The starting design is an antibody Fv modelled against a Lactobacillales protein containing a ribosomal protein eL8/eL30/eS12/Gadd45 domain. All structures and binding effects here are computed, not measured.

Target: MVIDQTQKLMNLIGLAMRAGKIITGEELVLKALIAGKLKLVFIASDAGSATTKKLNDKTTYYHVPIHDQLSTEQLTKAIGRPRKIIGINDAGFAKGMVKLM

Starting design: VH: QVQLVESGGGVVRPGRSLRLSCAASGFDFGLYGMNWVRQAPGKGLEWVAYISPSGRDIYYRDSVKGRFTISRDDSKNTLYLQMNSLRTEDTAVYYCARLQVFWRGDGSYIRFLAVWGLGTTVTVSS VL: DIVMTQSPLSLSVTPGEPASISCRSSQSLLDSRGKNLLDWYLQKPGHSPQLLIYLASNRASGVPDRFSGSGSGTEYTLKISRVEAEDVGVYYCMQGYDYTLTFGQGTKLEIK

Computed backbone of the complex, before any changes:
Amino acid sequence: MVIDQTQKLMNLIGLAMRAGKIITGEELVLKALIAGKLKLVFIASDAGSATTKKLNDKTTYYHVPIHDQLSTEQLTKAIGRPRKIIGINDAGFAKGMVKLM
Amino acid sequence: QVQLVESGGGVVRPGRSLRLSCAASGFDFGLYGMNWVRQAPGKGLEWVAYISPSGRDIYYRDSVKGRFTISRDDSKNTLYLQMNSLRTEDTAVYYCARLQVFWRGDGSYIRFLAVWGLGTTVTVSS
Amino acid sequence: DIVMTQSPLSLSVTPGEPASISCRSSQSLLDSRGKNLLDWYLQKPGHSPQLLIYLASNRASGVPDRFSGSGSGTEYTLKISRVEAEDVGVYYCMQGYDYTLTFGQGTKLEIK
């Protein structure tokens, strides 16, 4: 179950990336989060503590779920570029991803 | 604006059933875990039940296990609490509350109740 | 179940003076990431509860900076630096460590 669910989650993130429904990078994700455009945030499990605190604080303040169980390597594999932080701006994709958690 | 509105409360005799509803608006309901919390007259807050966003994880306080069923219909943005075999000690205002969730690295969740409904009153008396 | 114990259960404060409320848990609320899974709620008379402080020390949106939270492990404190009339109500701590959420008994704050 867990292994199957993780790979399905990564595949769905990849699909969302190809569909143009993902925002990547700390600055752009924070901007979109503050603007109310994000439905779900991923932060790499190995992201730095200051970055993790900032994202946890902001997602809590703006009422957006955050996921921290994928490594930088797994996020990079899912979206095809190295990123520690991504935001999902599509409700349909976000709901599908949450079901795999 | 984010809103939770409960309904379905009323006055019933012990042993009867009630179904509470909580209508959600202003947010993507399917992304959030949901809770019922109750407050007996003049008493403190008491957690009743939880359902995860996927519906896979469901938990109840011991005193309601086997009598109450929490459920959700994401197509209607509605949370439910089916309350069977009601007792006088179930008399309370019932709130629904939305969980803010962080997924921890060990697979567990960080949970606090960021959004609360208005409450609906259930009175169980003979 | 994790037992949450508040002290005091009632507090009468002169406007402008500080107030302090303690909450103790029957086990540590510190998670594997170093987060203290303790929240504070305020229920004003006639209203639903509202989130005040989350994760021990973070103020919720719209909460004045005269409110602060601190503590770790099993001991937590909510402080109001200068109590105002709108602060009356019942304060609850809650643990979010276990799926079976539990509240403290509540602390009623009154203006004298």

Numbering runs sequentially along each chain rather than by an antibody scheme. Heavy-chain Asp28 pairs with target Lys39, while heavy-chain Leu31, Pro53 and Ser54 lie along the target helix spanning Ala94 to Lys99. Heavy-chain Tyr32 and CDR-H3 meet the target loop from His63 to Gln69, where light-chain Arg33 forms a salt bridge with target Asp68.

Does heavy-chain Arg104Tyr + Gly105Asp build on or undermine the starting design?

Result: It severely undermines predicted binding. Heavy-chain Arg104 originally hydrogen-bonds through its backbone to target Gln69, and the neighbouring glycine grazes target Asp68. An added carboxylate might repel that aspartate, but the variant cannot be placed reliably. The start remains the incumbent, the best design so far.

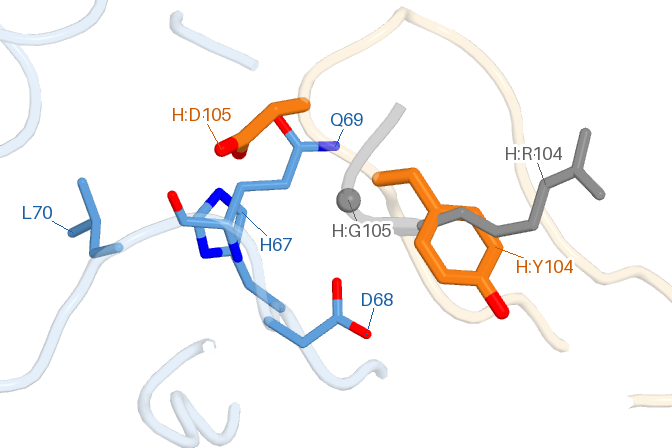
Heavy-chain Arg104Tyr + Gly105Asp overlaid on the earlier pose near target Asp68 and Gln69, with old side chains gray, new ones orange and target residues blue. Each close-up shows one of several predicted models, with close polar atoms joined by dashes; a bond that most other predictions lack is treated as absent in the text.

What is heavy-chain Asp28Asn + light-chain Asn58Arg likely to do to binding?

Result: Likely diminish it. A neutral amide cannot keep the salt bridge to target Lys39, and the arginine replaces a residue that only brushes target Lys53 and Asp57. With no dependable pose, the lost charge pair is only a suspect.

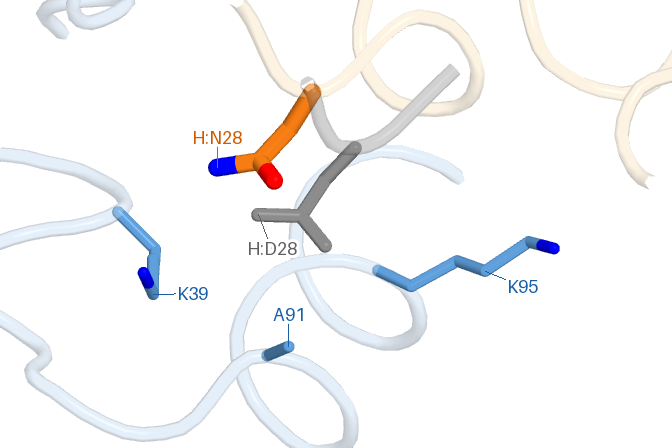
Heavy-chain Asp28Asn near target Lys39 and Lys95.

Is heavy-chain Tyr32Phe + Arg104Ser + Asp106Ser worth making?

Result: Probably, yes. A large gain in binding is predicted, and this becomes the incumbent. Heavy-chain Phe32 gives up tyrosine's hydrogen bond to the target His63 backbone but packs across His63, Val64 and Pro65, suggesting that this patch suits a nonpolar ring. The serines only graze the target, though any of the three changes could contribute.

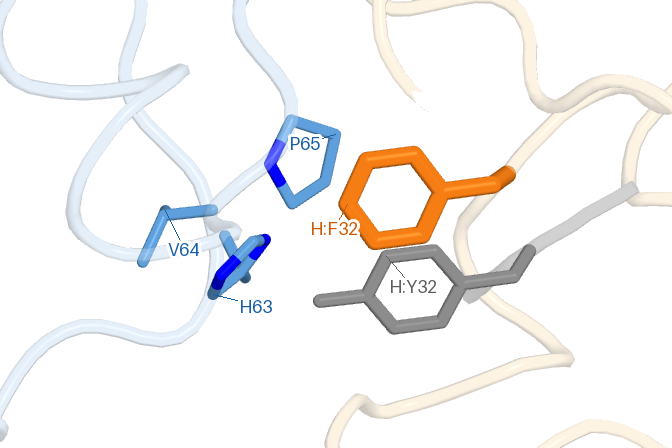
Heavy-chain Tyr32Phe beside target His63, Val64 and Pro65.

Is the effect of heavy-chain Gln100Tyr + Ile110Arg on affinity positive, negative or null?

Result: Negative, as modelled. The tyrosine keeps glutamine's hydrogen bond to the target Val64 backbone, and the arginine gains a salt bridge with target Asp68. However, heavy-chain Phe102 leaves target Leu40 and Pro65, so the bulkier residues may disturb the loop's packing.

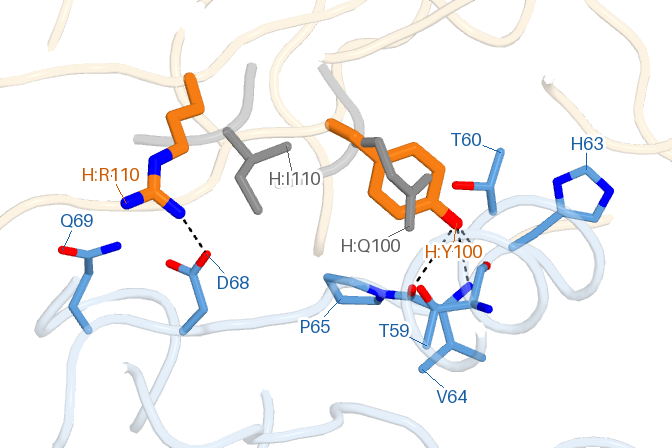
Heavy-chain Gln100Tyr + Ile110Arg with target Thr60, Val64 and Asp68.

How does heavy-chain Pro53Tyr + Tyr109Gln compare with the incumbent in affinity?

Result: It is predicted to fall far short. Heavy-chain Pro53 rests on target Val98, whereas heavy-chain Tyr109 has no stable contact. A large ring may not fit where compact proline sits, but there is no reliable pose to confirm this.

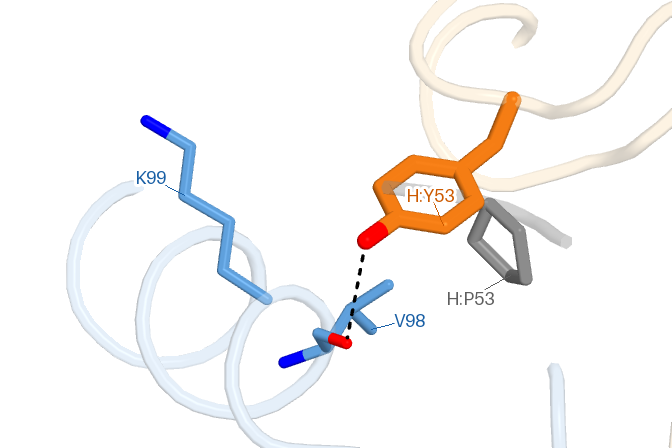
Heavy-chain Pro53Tyr near target Val98 and Lys99.

Does heavy-chain Phe32Leu + Val101Gln make this a better binder?

Result: No, a worse one is predicted. The leucine retains only target Pro65 from phenylalanine's patch. The glutamine trades valine's packing on target Ile66 for a hydrogen bond between backbones, and heavy-chain Phe102 again leaves target Leu40 and Pro65. Reduced nonpolar contact is a plausible cause.

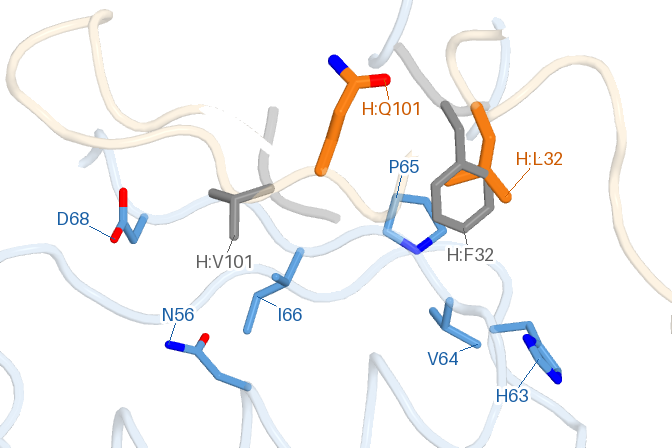
Heavy-chain Phe32Leu + Val101Gln with target His63, Pro65 and Ile66.

Does heavy-chain Phe27Gln + Arg98Leu + light-chain Lys35Ala build on or undermine the incumbent?

Result: It greatly undermines predicted binding, and the pose shifts. Heavy-chain Phe27 and Arg98 both hold target His63, by packing and hydrogen bonding respectively. The glutamine bonds to target Lys39 instead, and the leucine finds no lasting partner. The light-chain change removes only glancing contacts, so releasing His63 seems the likelier cost.

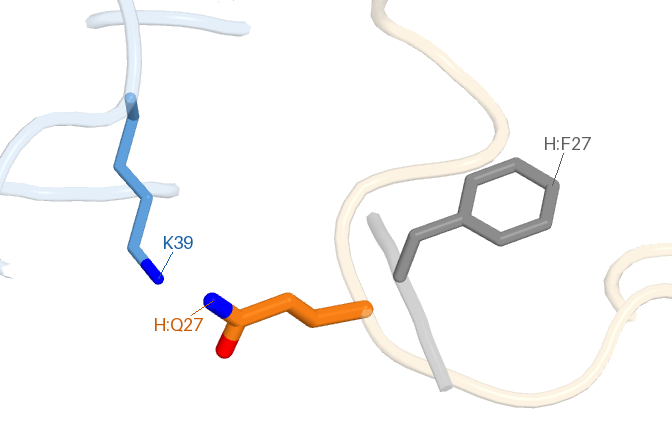
Heavy-chain Phe27Gln near target Lys39, with the old binder overlaid on the new pose.

What is heavy-chain Gly30Asp + Val101Gly likely to do to binding?

Result: Likely enhance it, and both changes join the incumbent. Where glycine only skims target Val98, heavy-chain Asp30 packs against target Lys95 and forms a salt bridge. Heavy-chain Gly101 gives up valine's contact with target Ile66. The charge pair may outweigh that loss, or the more flexible loop may itself help.

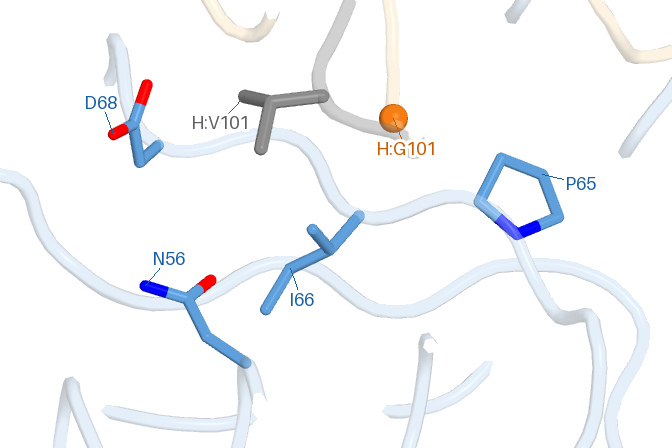
Heavy-chain Val101Gly near target Pro65 and Ile66.

Is heavy-chain Ser104Arg + light-chain Tyr97Leu worth making?

Result: Probably, yes. Binding is predicted to rise, and this variant becomes the incumbent. The restored arginine's long side chain lies against target Met101, which serine scarcely reaches. Light-chain Arg59 gains a backbone hydrogen bond to target Lys53, while light-chain Arg33 loses its salt bridge. Light-chain position 97 has no stable target contact before or after, so any contribution is presumably indirect.

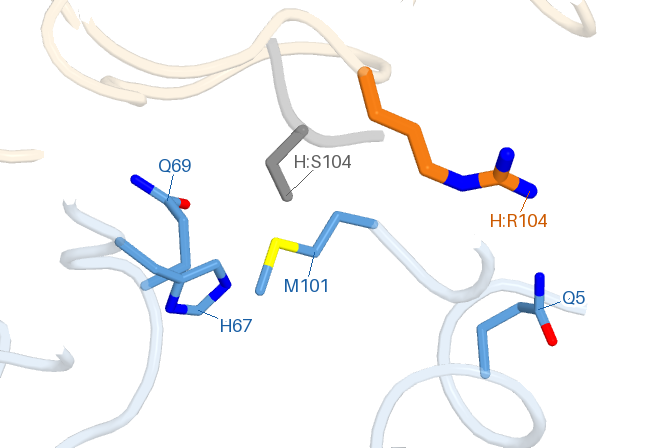
Heavy-chain Ser104Arg with target Gln69 and Met101.

Is the effect of heavy-chain Asp30Gly + Arg104Tyr on affinity positive, negative or null?

Result: Negative, by prediction. The tyrosine still lies against target Met101, but the glycine forfeits the salt bridge to target Lys95. That loss may matter, although the tyrosine could share the blame.

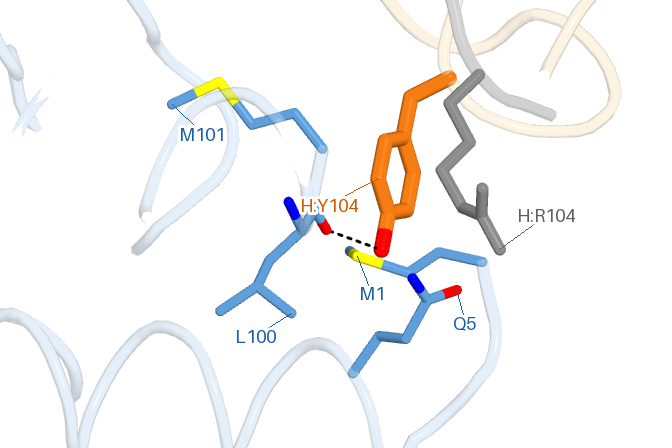
Heavy-chain Arg104Tyr near target Gln5 and Met101.

How does heavy-chain Ser108Arg + Ala114Asn compare with the incumbent in affinity?

Result: It is expected to fall short. The arginine loses serine's backbone hydrogen bond to target Gln69, and heavy-chain Arg104 leaves target Met101. The asparagine sits more snugly on target Thr60 than alanine does, apparently without compensating.

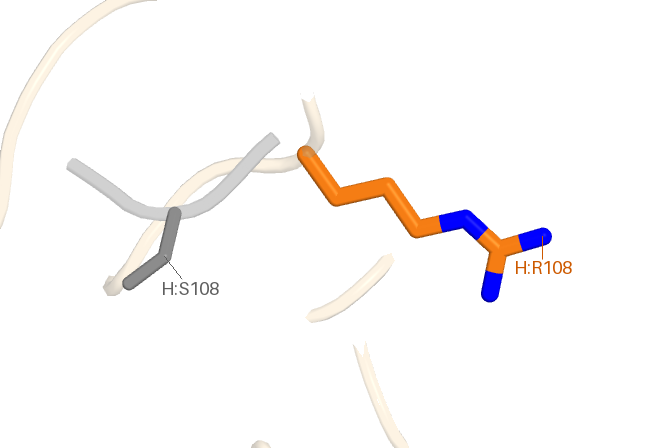
Heavy-chain Ser108Arg, with the old binder overlaid on the new pose and no target residue near enough to draw.

Does heavy-chain Asp30Gly + Gln100Asn + Arg104Tyr make this a better binder?

Result: No, a much worse one is predicted. The salt bridge to target Lys95 goes again, and the asparagine bonds to target Thr60 instead of the Val64 backbone. The other two changes cost less without Gln100Asn, which suggests that the shorter amide reaches poorly into this site.

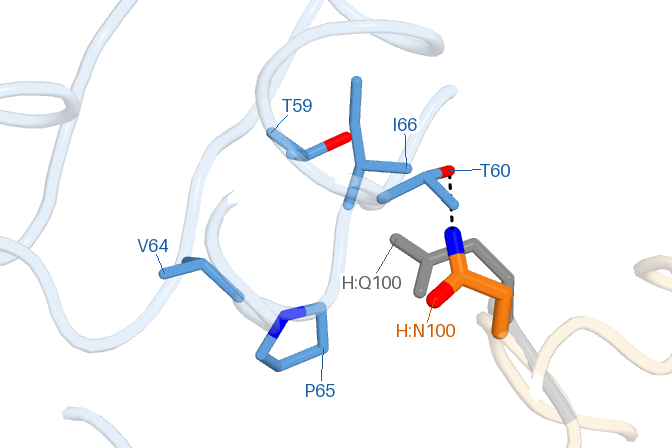
Heavy-chain Gln100Asn with target Thr60 and Val64.

Does heavy-chain Gln100His + Trp103Gly build on or undermine the incumbent?

Result: Neither; predicted binding keeps pace. The histidine loses the bond to the target Val64 backbone but hydrogen-bonds to target Thr59 and Thr60 and packs against Ile66, plausibly an even trade. Heavy-chain Trp103 has no lasting contact in the incumbent, which may explain why its removal is tolerated. Neither change is kept.

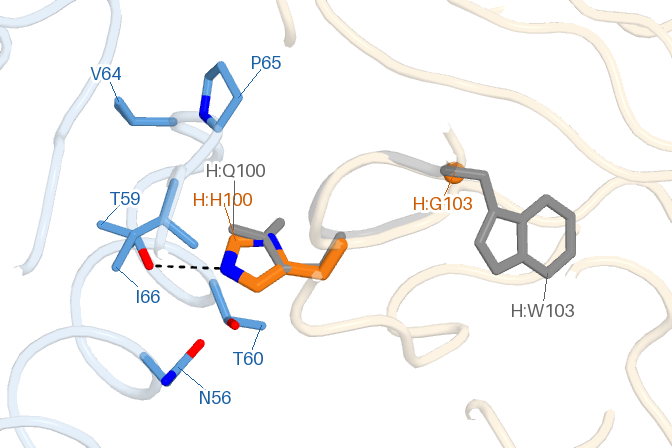
Heavy-chain Gln100His + Trp103Gly with target Thr59, Thr60 and Ile66.

What is heavy-chain Phe32Met + Arg104Leu likely to do to binding?

Result: Likely diminish it. The methionine touches the same target residues as phenylalanine, but heavy-chain Phe27 and Leu31 lose target His63 and Pro65 respectively. The new leucine hardly reaches target Met101. A rigid ring may support its neighbours better, though either change could be responsible.

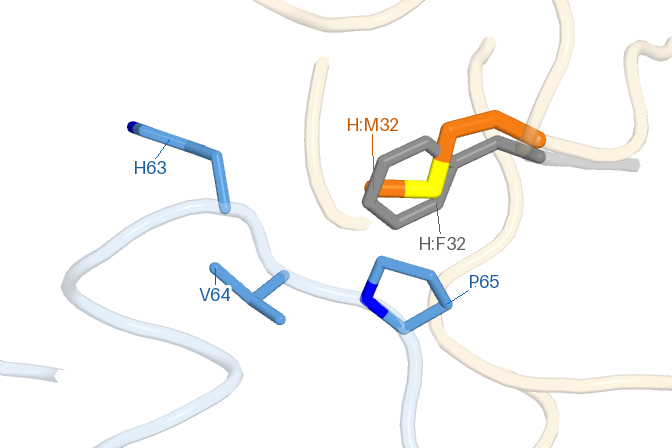
Heavy-chain Phe32Met beside target His63, Val64 and Pro65.

Is heavy-chain Asp30Gly + Gln100His + light-chain Ala56Val worth making?

Result: Not for binding; little difference is expected, and the incumbent stays. The salt bridge to target Lys95 disappears, while the histidine again engages target Thr59, Thr60 and Ile66, perhaps offsetting the loss. Light-chain position 56 makes no stable contact either way.

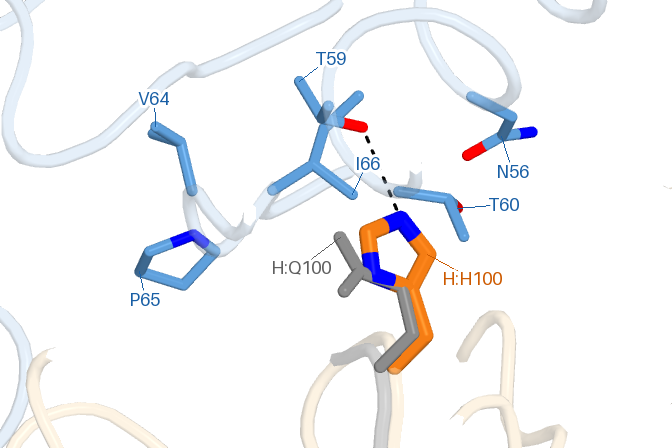
Heavy-chain Gln100His near target Thr59, Thr60 and Ile66.

The best design overall carries heavy-chain Gly30Asp + Tyr32Phe + Val101Gly + Asp106Ser + light-chain Tyr97Leu, with heavy-chain Arg104 restored. Its interface is modelled confidently, and it is predicted to bind far better than the start.

Final design: VH: QVQLVESGGGVVRPGRSLRLSCAASGFDFDLFGMNWVRQAPGKGLEWVAYISPSGRDIYYRDSVKGRFTISRDDSKNTLYLQMNSLRTEDTAVYYCARLQGFWRGSGSYIRFLAVWGLGTTVTVSS VL: DIVMTQSPLSLSVTPGEPASISCRSSQSLLDSRGKNLLDWYLQKPGHSPQLLIYLASNRASGVPDRFSGSGSGTEYTLKISRVEAEDVGVYYCMQGLDYTLTFGQGTKLEIK

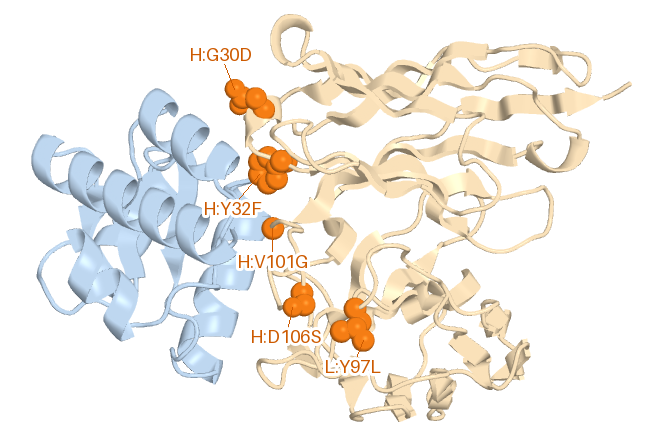
The final complex, with the target pale blue, the binder pale orange and side chains that differ from the start as orange spheres.

The predictions favor an interface led by the heavy chain, although changes made together leave individual credit uncertain. Acidic heavy-chain residues at 28 and 30 complement target Lys39 and Lys95. Nonpolar heavy-chain Leu31, Phe32, Pro53 and Phe102 cover the surface around target Pro65 and Val98, while heavy-chain Phe27 and Arg98 hold target His63. Heavy-chain position 100 suits glutamine or histidine near target Thr60, and position 104 suits arginine against target Met101.

On the heavy chain, the predictions argue against removing either acid without compensation, replacing Phe32 with leucine or methionine, or stripping the contacts to target His63. Variants with heavy-chain tyrosine at 53, 100 or 104, asparagine at 100, or arginine at 108 are also disfavored.